# Designing a minibinder for a Legionella phage related protein

The binder covered a helical surface on the phage related protein from Legionella birminghamensis. Lysines and arginine marked one end of this surface, isoleucines and aromatic side chains ran through its middle, and glutamate and glutamine lay at the other end. All structures here were computed, and every binding outcome came from scoring their interfaces rather than from measurement.

Target sequence: MVEREIQMPKNLSNASSLQLNLSYQNLLTDIKERLKKAQIRAAITVNHELIKFYWEVGNLIIQEQKNARWGVNIIE

Starting binder, 83 residues: SSSEGAKLNAKLQGMNDDELIAAAKARMKKIVAVFSANEKLEAEVKKSGNPKKAVYLAIIQEVKDGLKKEWKQSEDHIALLRQ

Folding the sequences together gives this model.
Amino acid sequence: MVEREIQMPKNLSNASSLQLNLSYQNLLTDIKERLKKAQIRAAITVNHELIKFYWEVGNLIIQEQKNARWGVNIIE
Amino acid sequence: SSSEGAKLNAKLQGMNDDELIAAAKARMKKIVAVFSANEKLEAEVKKSGNPKKAVYLAIIQEVKDGLKKEWKQSEDHIALLRQ
């Protein structure tokens, strides 16, 4: 719970106010970077599964091509 | 295979930006290999007398298009990681 907003003290604590603002900006930057990386990691995982699937589709066509060439010479 | 996906996800969680770039590049290399294999298969199917030729060529084209999309996404993510 944040019980107190950042206050702008006059004349005496500009360094403290600047430090609080820099801490806030560091937190925002960290959250944004974490979100970006989470999105990239999710995409890599989906990409991995899609590549596996596409490889298997190719294998199925290769098998069908071999069976069709063999089966063309065989009476039904 | 669900276990393989979970292990990959766990591994990705610990990676820094350079490691994530390397992971994306490794996926791009795999995409090229699968794309090249599909181009060879396409040529073989085009030469064949297979009555299902048109169906196989359509499927191969969908796979090639999907791989191009995954390649572009990987490029974009590498660019974002390098900002």

Three binder helices met the target. The first lay against target R41, I44, H48 and K52, the second stretched from target K37 to I62, and the third ran back from target E64 to I40. Each trial mutated the baseline, meaning the best design so far, and was compared with it. Mutations always refer to binder residues.

Trial 1. R27Q, K52G and L67E together gave a design far inferior by the score. Binder R27 had grazed target I44, N47, H48 and I51, binder K52 had brushed target E64, and binder L67 had rested against target Y54. The variant could not be placed confidently on the target. Burying a charge beside the tyrosine may have been costly, but no mutation was isolated.

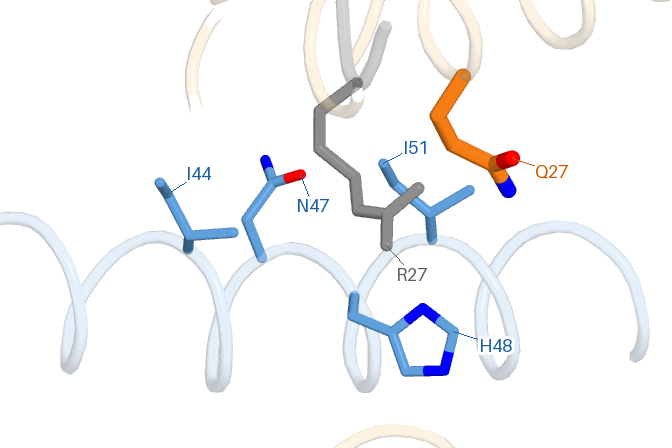
R27Q near target I44, N47, H48 and I51, with the variant overlaid on the earlier design's pose, the old side chain gray, the new one orange and target residues blue. These views use one predicted model apiece and draw its polar contacts as dashes; the discussion ignores those that don't recur across predictions.

Trial 2. L41P made predicted binding much weaker. This leucine in the binder's second helix had nestled against target G58, I61 and I62, and no reliable binding arrangement emerged without it. Proline lacks the backbone hydrogen that helical hydrogen bonding requires, so it probably distorted the helix as well as removing hydrophobic contact.

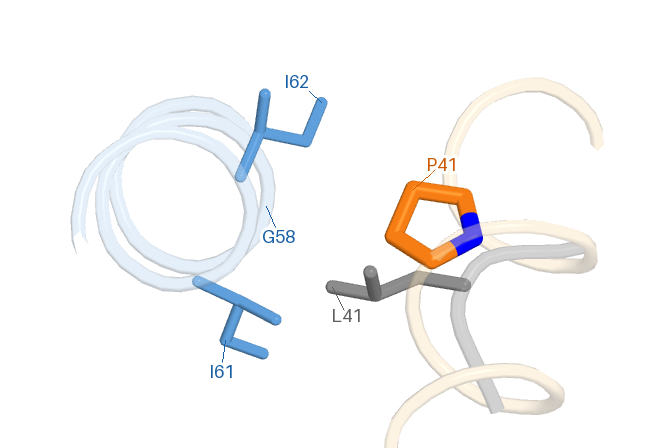
L41P beside target G58, I61 and I62.

Trial 3. L67Q was predicted to be neutral and was not kept. Glutamine lay against target Y54 as leucine had, while binder E70 switched its hydrogen bond from target N47 to Y54. This third-helix position apparently tolerated an uncharged polar side chain, perhaps because its methylene groups could still cover the ring.

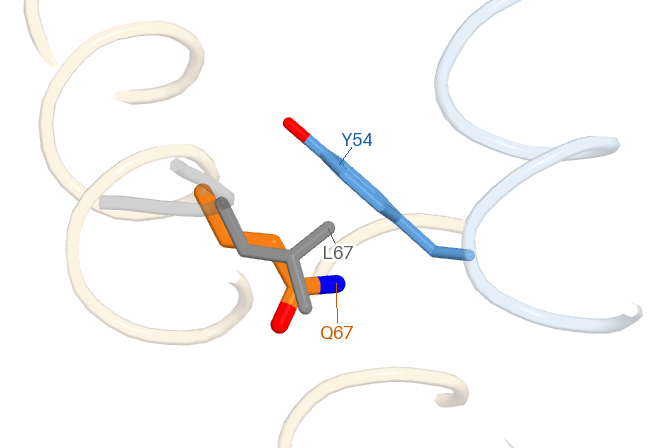
L67Q next to target Y54.

Trial 4. With L20E, I31E and Y56E, the design was expected to be a far weaker binder. Binder L20 had contacted target K37, binder I31 had met target I51, and binder Y56 had leaned on target I61 and E64. The new complex was too uncertain to assign contacts. Three added carboxylates plausibly spoiled nonpolar packing, since charges resist losing their surrounding water.

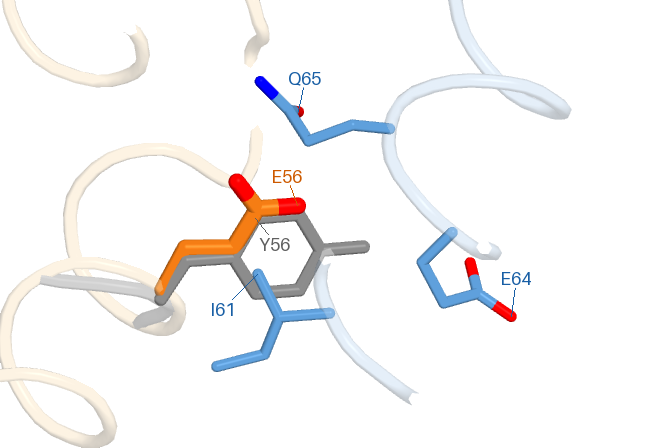
Y56E near target I61, E64 and Q65, with the variant overlaid on the earlier design's pose.

Trial 5. Q73F decreased predicted affinity. The glutamine, in the binder's third helix, had only just reached target A43, and phenylalanine found no consistent partner. The ring may have been left exposed, although the contacts did not clearly explain the loss.

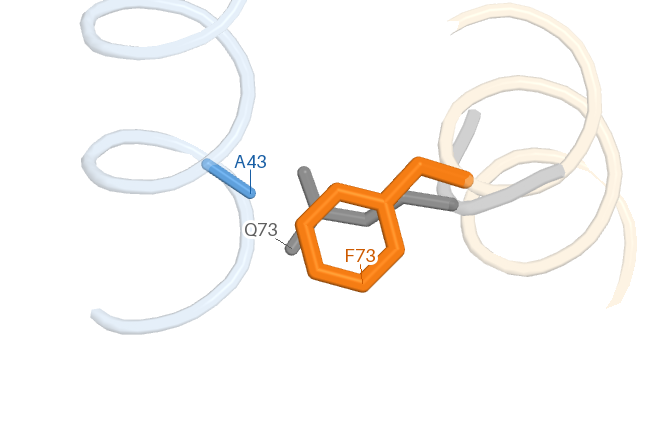
Q73F with target A43.

Trial 6. N38F was predicted to be beneficial and entered the baseline. The asparagine in the binder's second helix had made no lasting target contact, whereas phenylalanine settled against target Y54, V57 and G58. Because glycine has no side chain, it can leave a hollow on a helix, and the ring probably filled this one between nonpolar neighbours. Binder R27 also gained a hydrogen bond to target H48, though some packing elsewhere was lost.

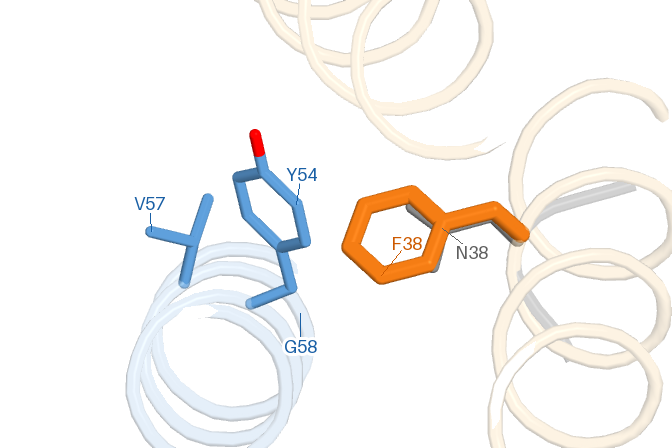
N38F among target Y54, V57 and G58.

Trial 7. N50L left predicted binding about the same and was not retained. In a binder loop, asparagine had both touched target Q65 and hydrogen-bonded to it. Leucine kept the contact without the bond, suggesting that the bond was dispensable or that nonpolar packing compensated.

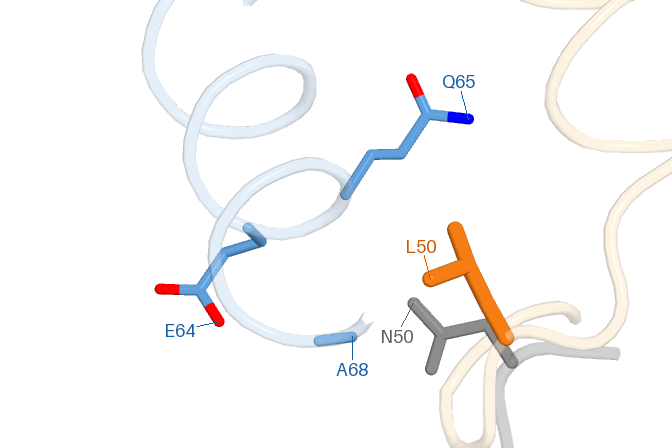
N50L near target E64, Q65 and A68.

Trial 8. L12I, F38H and Y56H were jointly level with the baseline by the score, so it stayed unchanged. Binder I12 still met target R41 and I44, adding a backbone hydrogen bond to the arginine. Binder H38 only skimmed the site phenylalanine had occupied, while binder H56 retained packing with target I61 and E64 and hydrogen-bonded to the latter. Gains and losses may have cancelled.

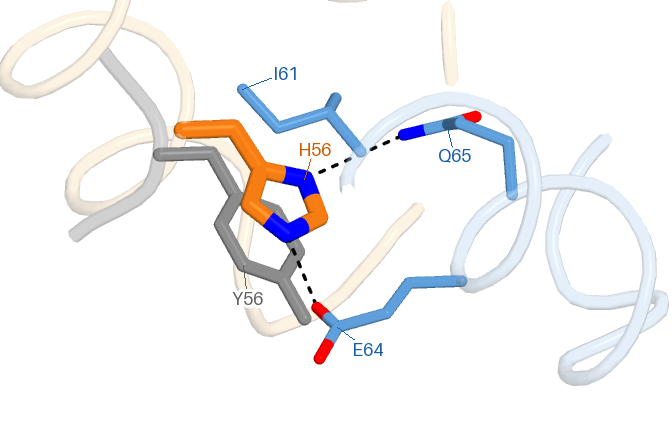
Y56H beside target I61, E64 and Q65.

Trial 9. The combination of F38L, N50H and V63A was predicted to be strongly deleterious. Binder L38 scarcely reached target Y54 and G58, binder H50 lost the hydrogen bond to target Q65, and binder A63 still touched target Y54. Shrinking two side chains around that tyrosine was a plausible cause, though their effects were not separated from the loop mutation.

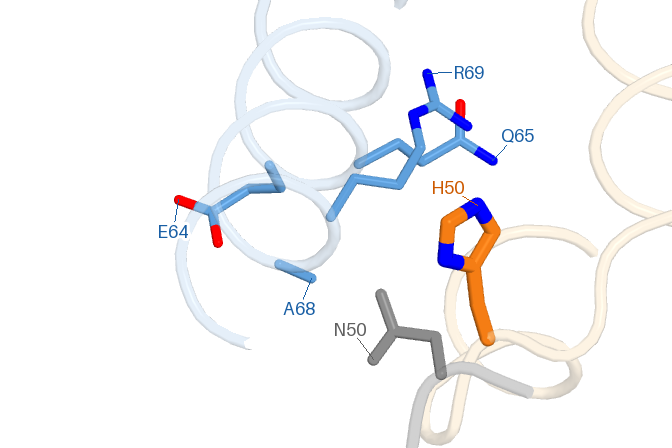
N50H with target E64, Q65, A68 and R69.

Trial 10. After E4Q, L20E and Q73R, predicted affinity decreased sharply. Binder Q4 lost glutamate's salt bridge to target K52 and hydrogen bond to target H48. Binder position 20 traded faint contacts with target K37, R41 and I44 for a faint one with I40, and the salt bridge from binder D17 to target K37 disappeared. New packing of binder R73 against target A43 and V46 apparently could not compensate.

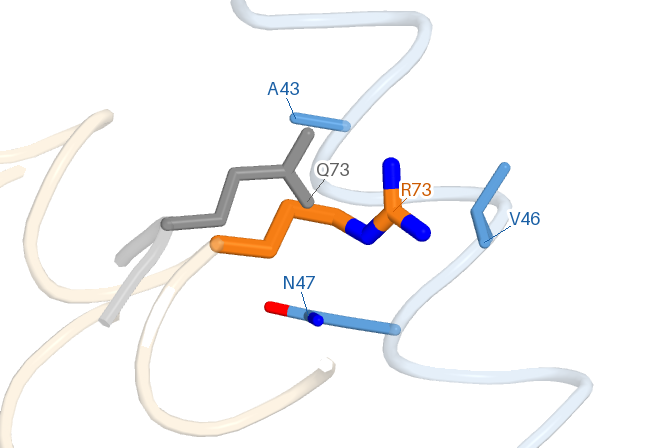
Q73R near target A43, V46 and N47.

Trial 11. L12F alone was far inferior by the score. Leucine in the binder's first helix had fitted against both target R41 and I44, but phenylalanine kept only the isoleucine contact. Since L12I was tolerated within trial 8, this site seemed to suit a branched aliphatic side chain better than a bulky, flat ring.

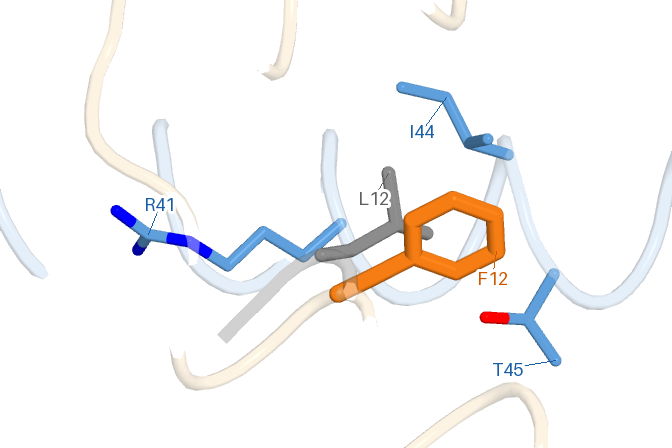
L12F beside target R41, I44 and T45.

Trial 12. E4K, I31T and L67H produced much weaker predicted binding. Binder K4 no longer engaged target H48 or K52, binder T31 remained marginal against target I51, and binder H67 still met target Y54. Reversing the charge opposite a target lysine offered the simplest explanation, but the other two mutations also reduced hydrophobicity and could have contributed.

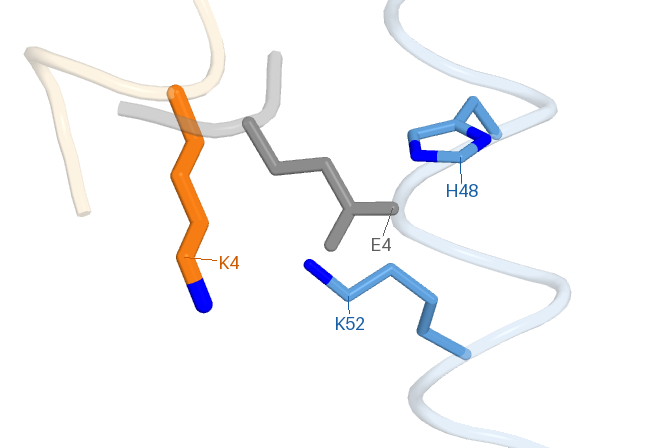
E4K with target H48 and K52.

Trial 13. G5S, R27Q and E70L increased predicted affinity, and all three joined N38F in the baseline. Binder S5 hydrogen-bonded to target E49, which glycine had hardly reached. Binder Q27 exchanged arginine's hydrogen bond to target H48 for one to the backbone of target I44, and lay against target I44, N47 and I51. Binder L70 replaced a hydrogen bond to target N47 with packing and still met target L50. The credit belonged to the set, although the result suggested that R27Q alone had not caused the loss in trial 1.

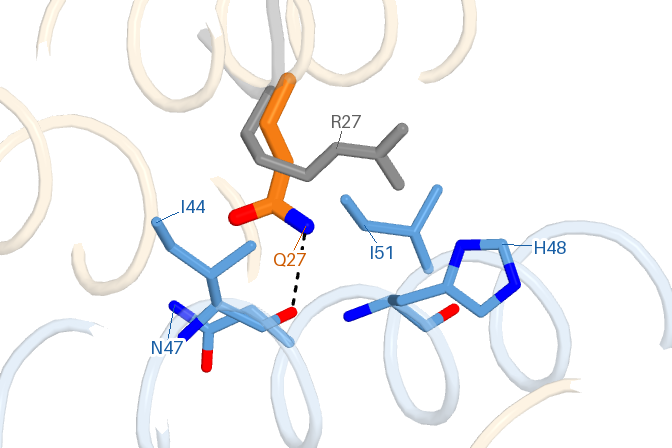
R27Q among target I44, N47, H48 and I51.

Trial 14. Y56D was predicted to be neutral and was not carried forward. Like tyrosine, aspartate contacted target I61. It also hydrogen-bonded to target Q65, perhaps offsetting repulsion from nearby target E64. This tolerance of an acid cautioned against blaming Y56E alone for trial 4.

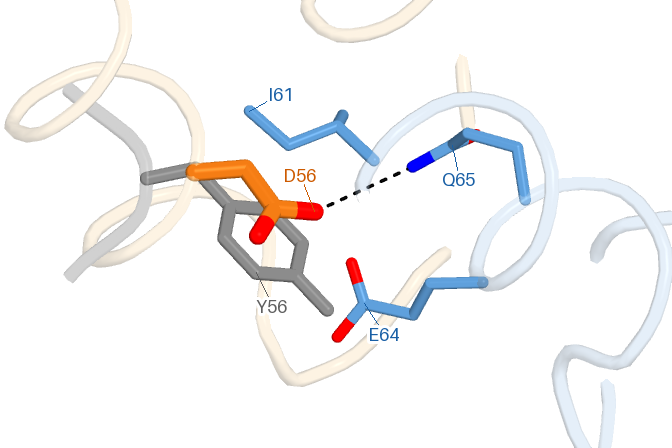
Y56D near target I61, E64 and Q65.

Trial 15. N9L, A23V and K68A left predicted affinity essentially unchanged, and the baseline stood. Binder L9 and V23 turned glancing contacts into packing, against target R41 and I44 respectively, while binder position 68 had no regular partner before or after. Binder Q27 and L70 both lost packing with target N47, possibly balancing the gains.

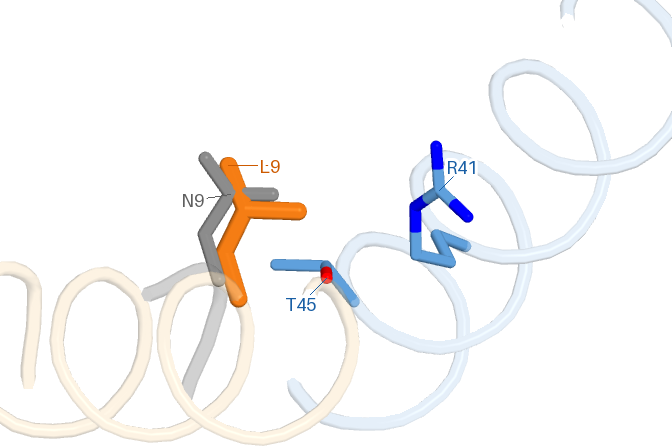
N9L beside target R41 and T45.

Trial 16. H77N was neither superior nor inferior by the score and was not adopted. Asparagine in the binder's third helix touched target I40 just as histidine had, so a ring seemed unnecessary there. Some packing with target N47 and I51 was lost without evident cost.

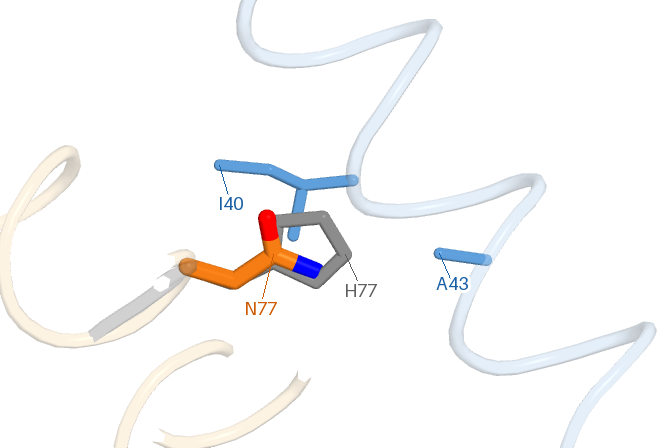
H77N next to target I40 and A43.

The best design overall came from trial 13 and carried G5S, R27Q, N38F and E70L. Its interface was confidently predicted, and it was expected to be a much stronger binder than the starting design.

Final binder: SSSESAKLNAKLQGMNDDELIAAAKAQMKKIVAVFSAFEKLEAEVKKSGNPKKAVYLAIIQEVKDGLKKLWKQSEDHIALLRQ

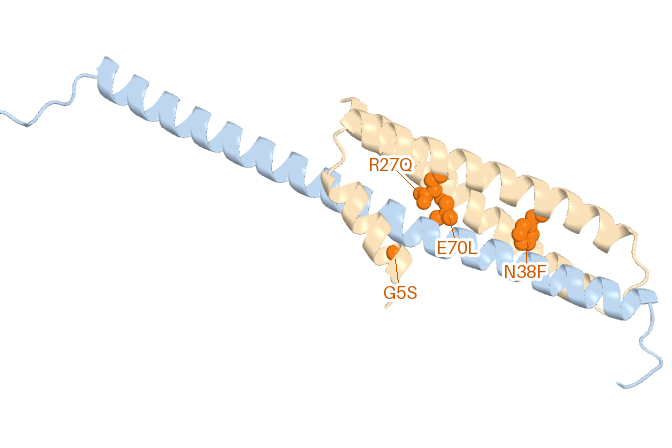
The whole final complex, with the target pale blue, the binder pale orange and side chains that differ from the start as orange spheres.

The predictions favored a hydrophobic centre with polar contacts around it. The clearest gain came from phenylalanine at binder position 38, against target Y54 and G58, where leucine and histidine made only slight contact. Around it, binder V63 and L67 covered target Y54, binder V34 and A37 covered target W55, and binder L41, I59 and I60 covered target I61. Binder position 12 suited leucine, or possibly isoleucine, against target R41 and I44.

Support for the polar contacts came from combined mutations and was less direct. The models favored acids at binder positions 4 and 17, facing target K52 and K37. They also favored, as a group, binder S5 bonding to target E49, binder Q27 bonding to the backbone of target I44, and binder L70 covering target N47 and L50. Binder positions 50, 56, 67 and 77 each tolerated at least one substitution.

The predictions argued against proline at binder position 41 and phenylalanine at 12 or 73. More tentatively, they disfavored removing the acid at binder position 4, shrinking the side chains at 38 and 63 together, and placing glutamate at the hydrophobic positions 20, 31 or 67.